The starting design is an 85-residue minibinder whose three helices lie against RNase H from Desulfobulbaceae. All structures and outcomes here are computed, with no binding measurements behind them.

Target sequence: MAIRDALLRIADGSAPAAPKKSSAPSLPFSRPEGTSVAPAPRPGEECLLYTDGASRGNPGEAGAGVVLLDGDRRQVASRAIYLGQCTNNVAEYRALLAGLELALQNGCERLAIFLDSELIVRQISGQYKVKNAHLQPLYIQAKGLLQRLRGWRIKHVPRAENSEADQLANRGIDEKKMGATNPAGQACTS

Starting design: PLSAYEEAEEARFYNAIIRELERQGYHGAAAVLRRYHALLRRRHERQRNYAQLDPEEYHEEEHKILERMRILREQLRRYAEQIHQ

Backbone model:
């Protein structure tokens, strides 16, 4: 009887593991402080970009979530995207690419970039070489988009602190699987 | 990476459950749980040796190990449902 419950706890992921603590910033909540946010970023303003790529399997059904904030941490835009079948690392890169494109489309000139992939953060920052043939073209595209910015920085954040981007990535998969469309979705237009 | 103390606590937890499963005759569940614990130990060893590993291979294999662990958890759930109450 007790052994059955122990197996169920392990199966549910509830069994003991070393606790991990993180003090990295969580996904920000926008708080208006009076006047409305301007339509375009101010010169020198650093926008914030959070991205996450998710897959159900490796490879598996994949999605991307991106959240763009202005310098006052107000949400400028977000996207939930279905990516089809890809590995986790490919999904993370494609989420980064979608986020960089979103930031450029919204006129961001300076960008702080946050994602839950130590590999990609270190590859983009030049600490790790990109050897994988599937990642190399994505890396080249990301570096090309980054060159269009006046300044950028990239930092790893734990998954718990990237929760909105993670939820959007999973929504991208779920909306495709469930037949749901986003509010502007073209697949459901009558 | 886990400390040696934390890893010893993890081993005591899994080994105790494996021994009880074998004592009660649930050898299939014990074998699956043993494989699950071996993957946990492999992840700990790879994390300790991270500086000596190729980063792309480390992260790709980590995702593969996590997928194998998910499959083993599904098998453990099936075994748990079969254990006499």
């Amino acid at each position: 009887m007790a052994i059955r419950d122990a197996l169920l706890r392990i199966a549910d992921g509830s069994a003991p593991a070393a606790p991990k603590k993180s003090s990295a910033p969580s996904l920000p909540f926008s708080r208006p402080e009076g006047t409305s946010v301007a339509p375009a970023p101010r010169p020198g303003e650093e926008c914030l970009l959070y991205t996450d790529g998710a897959s159900r399997g490796n490879p598996g059904e994949a999605g991307a979530g991106v959240v763009l904030l202005d310098g006052d941490r107000r949400q400028v835009a977000s996207r939930a995207i279905y990516l089809g079948q890809c590995t986790n690392n490919v999904a993370e890169y494609r989420a980064l690419l979608a986020g960089l494109e979103l930031a450029l489309q919204n006129g961001c000139e300076r960008l702080a970039i946050f994602l839950d992939s130590e590999l990609i953060v270190r590859q983009i920052s030049g600490q790790y070489k990109v050897k994988n043939a599937h990642l190399q073209p994505l890396y080249i595209q990301a570096k090309g988009l980054l060159q269009r910015l006046r300044g950028w920085r990239i930092k790893h954040v734990p998954r718990a602190e990237n929760s909105e981007a993670d939820q959007l990535a999973n929504r991208g998969i779920d909306e495709k699987k469930m037949g749901a469309t986003n509010p502007a979705g073209q697949a459901c237009t009558s | 990476p886990l400390s040696a103390y934390e890893e010893a606590e993890e081993a005591r937890f899994y080994n105790a459950i494996i021994r009880e499963l074998e004592r009660q005759g649930y050898h299939g569940a014990a074998a699956v749980l043993r494989r699950y614990h071996a993957l946990l130990r492999r992840r700990h060893e790879r994390q300790r040796n991270y500086a000596q590993l190729d980063p792309e291979e480390y992260h790709e294999e980590e995702h593969k190990i996590l997928e194998r662990m998910r499959i083993l958890r599904e098998q453990l759930r099936r075994y748990a449902e079969q254990i006499h109450q």

The binder covers two patches. All three helices gather around the target's N-terminal helix, including its hydrophobic I3, L7 and I10. The third also runs across a more polar surface, from target K131 and Y128 to N58.

The first variant combines F13A, D54N and H59E. Binder F13 rests on target I10, A15 and P16, D54 forms a salt bridge with target K131, and H59 meets target L119. By the score it ties with the start, which remains the incumbent, the design to beat. Its placement is uncertain, so contacts cannot explain the tie.

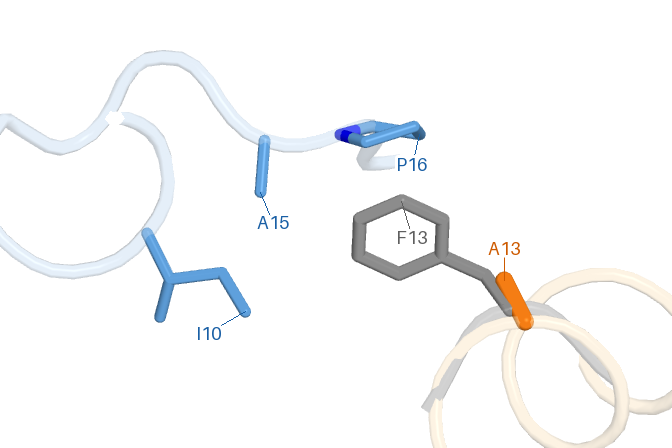
F13A laid onto the earlier pose, with the old side chain gray, the new one orange and target I10, A15 and P16 blue. Only one of the repeated predictions is pictured each time, with dashes for its possible hydrogen bonds; a bond that most other predictions lack is treated as absent in the text.

Next come I17Y, A29L and L76V. Binder I17 sits against target I3 and A6, while A29 and L76 graze the same helix. The result is a predicted loss. No reliable pose emerges; the larger side chains may crowd this patch, but the three effects cannot be separated.

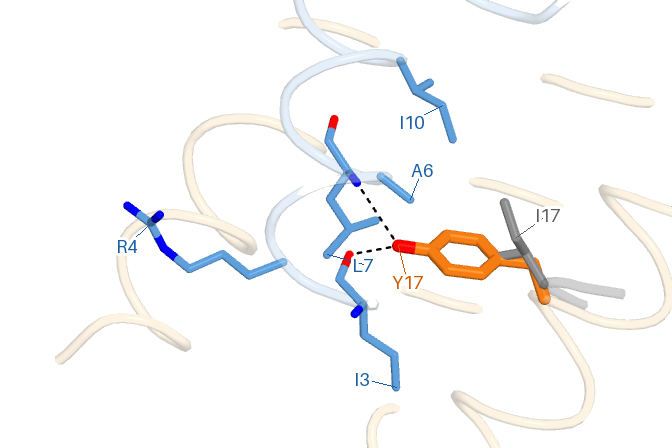
I17Y beside target I3, R4, A6, L7 and I10.

E67Y replaces a third-helix glutamate that just reaches target G57. This variant outperforms the start in silico and becomes the incumbent. The tyrosine lies against target R56 and G57, and binder E60 gains hydrogen bonds to target N58. The ring may help seat the helix on this loop.

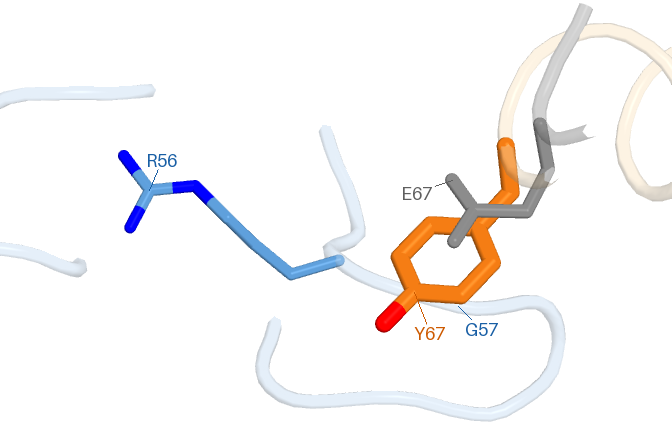
E67Y beside target R56 and G57.

H63N and Y67D exchange that tyrosine and a histidine that contacts target N58 and hydrogen-bonds to target N88 and N89. The prediction is about level, and neither is kept. Binder N63 still bonds to target N89 and D67 touches target G57, but E60 loses its bonds to target N58. The thinner contacts do not explain the tie, which suggests that a ring at 67 is not the only workable arrangement.

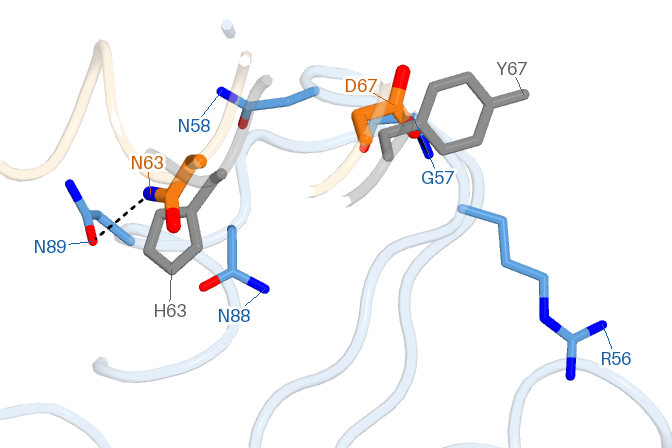
H63N and Y67D with target R56, G57, N58, N88 and N89.

Near the binder's C-terminus, E81Y alters a residue that skims target R4. It brings neither a predicted gain nor a loss, so the incumbent stays. The ring reaches target L8, a contact perhaps too peripheral to matter.

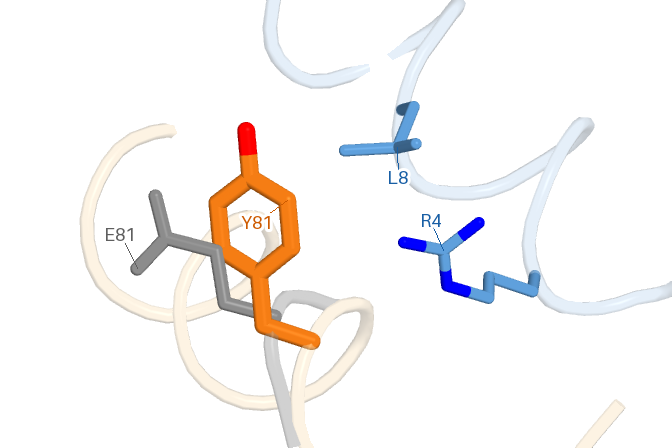
E81Y near target R4 and L8.

L21F enlarges a first-helix residue nestled against target I3 and L7. The variant matches the incumbent in silico and is set aside. Phenylalanine keeps both partners while nearby contacts rearrange, so either hydrophobic side chain seems adequate.

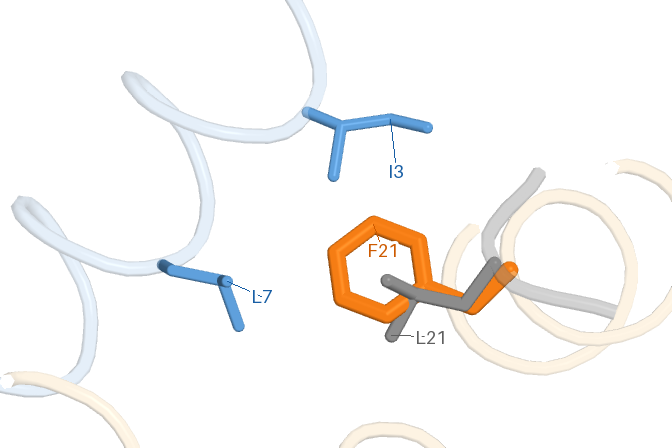
L21F with target I3 and L7.

A80L changes a third-helix alanine that touches target L7 and L8 and makes a backbone hydrogen bond to target R4. The two are comparable by the score, and alanine stays. Leucine leans on target R4 without that bond, and binder I83 loses its contact there, so the changes may cancel.

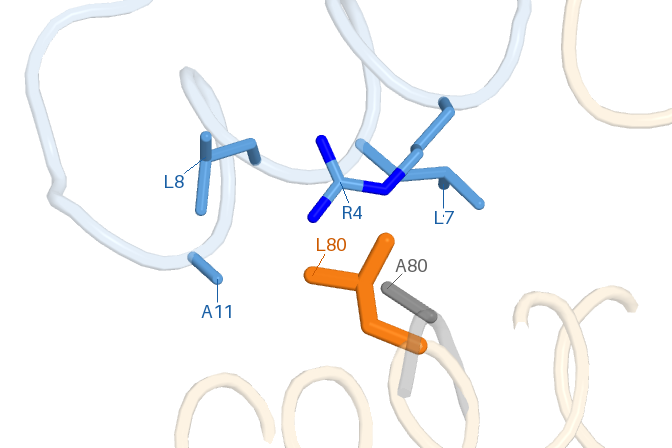
A80L among target R4, L7, L8 and A11.

F13A, Y14H and E60Q affect both patches: the two rings rest on target I10, and E60 hydrogen-bonds to target N58 and N89. The variant underperforms in silico. The binder shifts, with A13 and H14 meeting target P16, Q60 finding no lasting partner, and contacts to target Y128 and K131 lost. The old residues probably helped hold the pose, though none is tested alone.

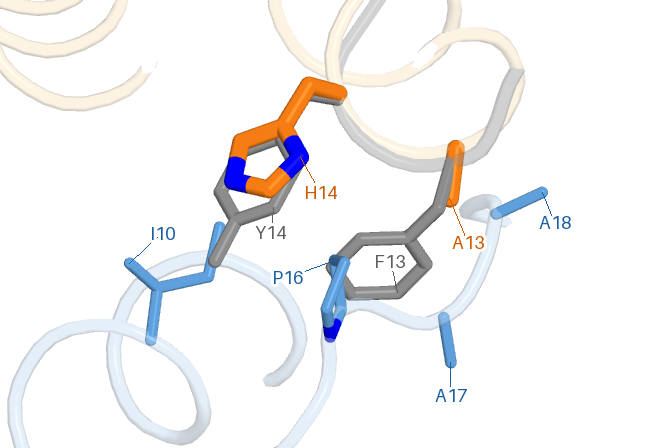
F13A and Y14H near target I10, P16, A17 and A18, with the old binder laid onto the new pose.

In Y36G, P55D and L76F, the tyrosine being replaced covers target I10, the proline meets target Y128, and the leucine brushes target L7 and I10. A large predicted loss follows, and the binder cannot be placed with confidence. Glycine removes a packing surface and tends to loosen helices, while aspartate suits an aromatic neighbor poorly; either could contribute, as could the added bulk at 76.

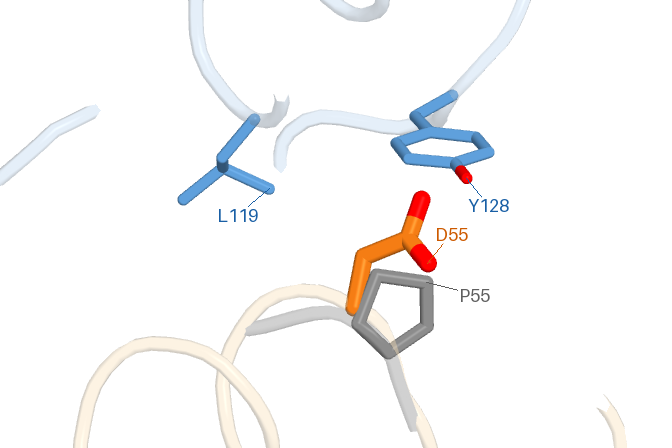
P55D laid onto the earlier pose, near target L119 and Y128.

Q24F swaps a first-helix glutamine in slight contact with target I3. It is superior by the score and joins Y67 in the incumbent. The phenylalanine has no persistent target contact, and binder R70 now approaches the similarly charged target R56, so the contacts do not explain the gain.

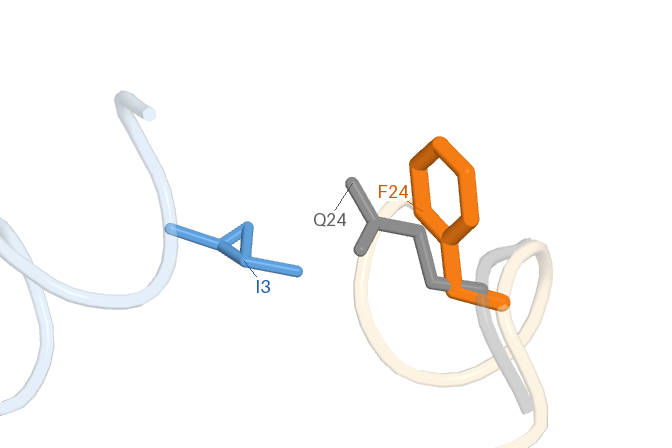
Q24F near target I3.

E20L and E60D replace two glutamates, the first lying on target I3 and the second bonded to target N58 and N89. The pair yields a predicted gain, and both carry forward. Binder L20 stays on target I3, while D60 keeps the bonds to target N58 but not N89. Leucine plausibly suits a hydrophobic partner better, and the shorter acid may fit the loop well, but the credit cannot be divided.

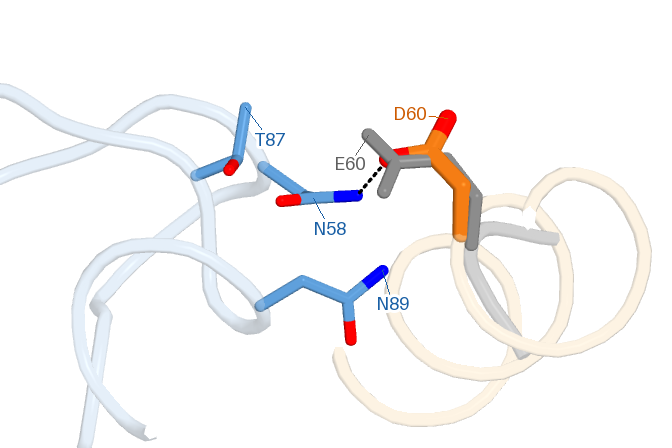
E60D with target N58, T87 and N89.

The next variant carries F13A, Y67E and H84Q. Binder F13 contacts target I10, A15 and P16, Y67 lies along target R56 and G57, and H84 meets target R4. It is far inferior by the score and has no dependable pose. Removing a ring from each patch at once may be the cause, although both positions have been changed in separate variants that tied.

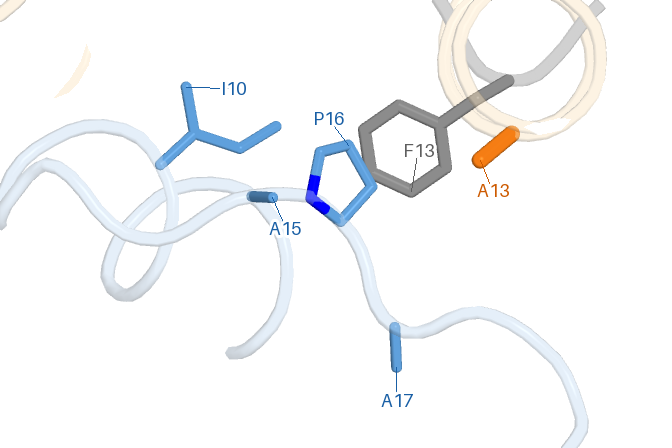
F13A near target I10, A15, P16 and A17.

E10M, L33Q and I83L alter residues touching target A17, I10 and R4, respectively. This variant underperforms heavily in silico. Binder M10 keeps its partner and L83 adds target I3, but Q33 only grazes target L7 and I10. A polar amide in this hydrophobic cluster is the likeliest cause, though it is not isolated.

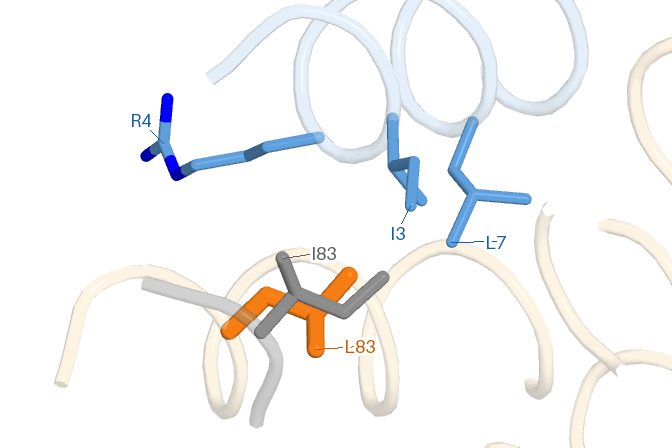
I83L beside target I3, R4 and L7.

K64Y replaces a third-helix lysine that lies against target N58. On its own, it produces a large predicted loss. With no trustworthy pose, the reason is a guess: a rigid ring may not fit where flexible lysine does, or the positive charge may matter.

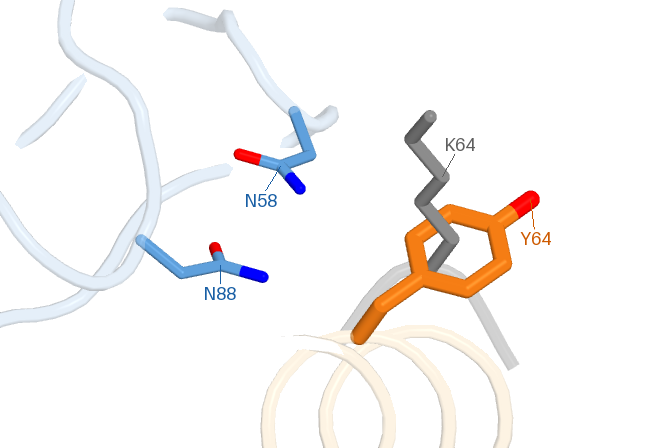
K64Y near target N58 and N88.

I17L, F24R and H59Y come together. Binder I17 touches target A6, F24 has no stable partner, and H59 rests on target L119. The variant outperforms the incumbent in silico, and all three are kept. Binder L17 still meets target A6, R24 reaches target I3 as L21 leaves it, and Y59 adds a hydrogen bond to target E118 while staying on L119. That bond is an appealing explanation, but the other substitutions may share the credit.

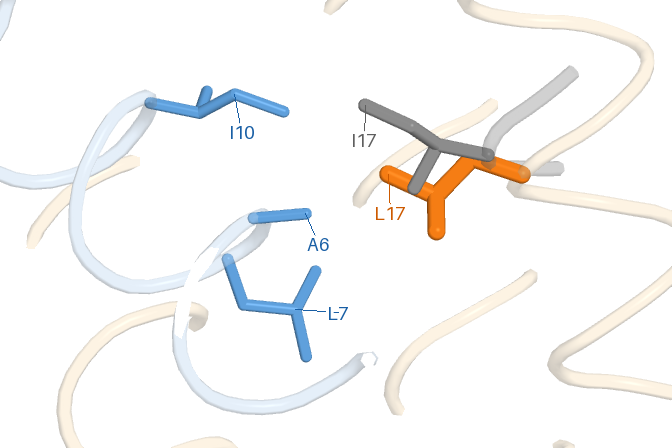
I17L with target A6, L7 and I10.

E81L returns to the glutamate at the edge of target R4. The prediction is essentially unchanged, so the incumbent stands. Leucine hardly reaches that arginine either, and binder R77 loses its hydrogen bond to the backbone of target A11. As with tyrosine, position 81 seems to matter little.

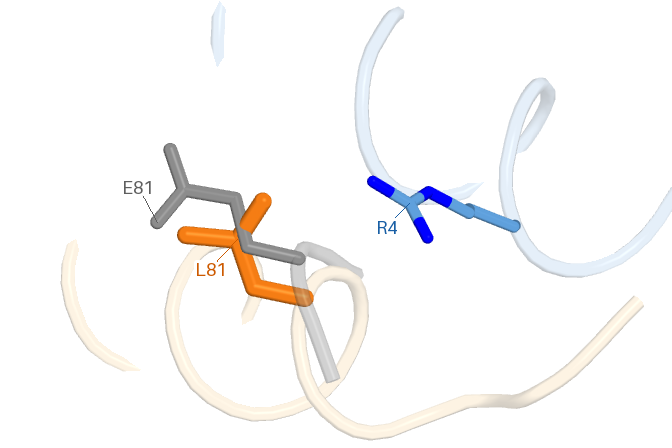
E81L near target R4.

L33P, H63R and R73E span both patches. Binder L33 sits on target I10, H63 against target N58 and N88, and R73 on target I10 and A11. The variant is far inferior by the score, and its pose is unresolved. Proline may break the second helix, arginine may crowd the asparagines, and the charge reversal could add to the damage.

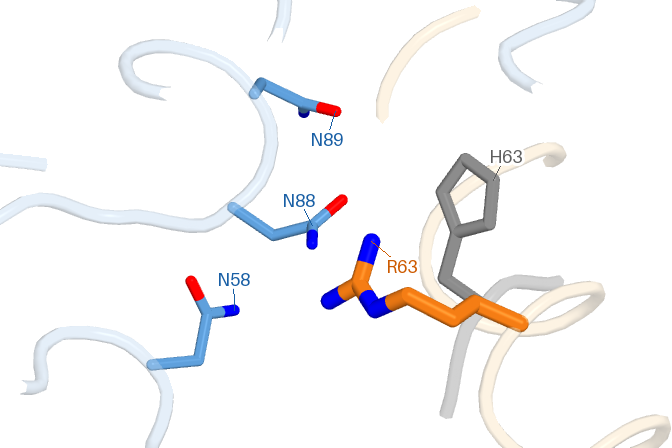
H63R near target N58, N88 and N89.

The best design overall carries I17L, E20L, Q24R, H59Y, E60D and E67Y. It far outperforms the start in silico, and its interface is predicted with confidence.

Final design: PLSAYEEAEEARFYNALIRLLERRGYHGAAAVLRRYHALLRRRHERQRNYAQLDPEEYYDEEHKILYRMRILREQLRRYAEQIHQ

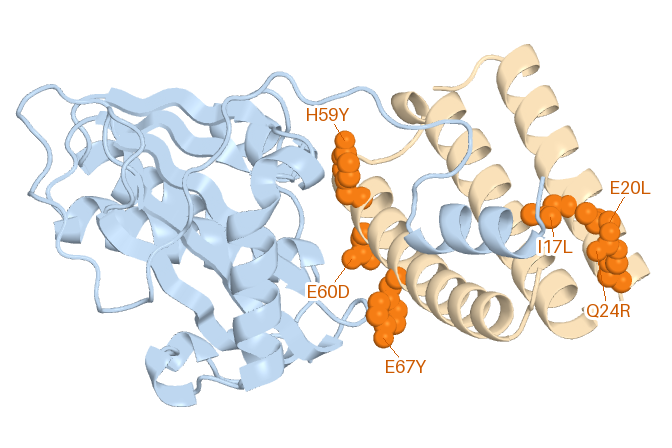
The final complex, with the target pale blue, the binder pale orange and side chains that differ from the start as orange spheres.

Against this target, the predictions favor a hydrophobic cradle for the N-terminal helix: binder F13, Y14, L33 and Y36 around target I10, and leucines at 17, 20 and 21 on target A6, I3 and L7. Binder R24 and R77 flank it, the latter pairing with target D12. At the polar patch, they favor tyrosines at 59 and 67 and an aspartate at 60 bonded to target N58, though only Y67 shows a gain in isolation. Binder H63 and K64 complete the contacts around that asparagine. Binder Y50, D54, P55 and E56 hold the region around target Y128 and K131 in the model, but none is tested singly.

The predictions give no reward for extra bulk at binder 21 or 80, or for hydrophobic residues at 81. They argue against tyrosine at 64 and, less directly, against glutamine or proline at 33, glycine at 36, and removing several interface rings together.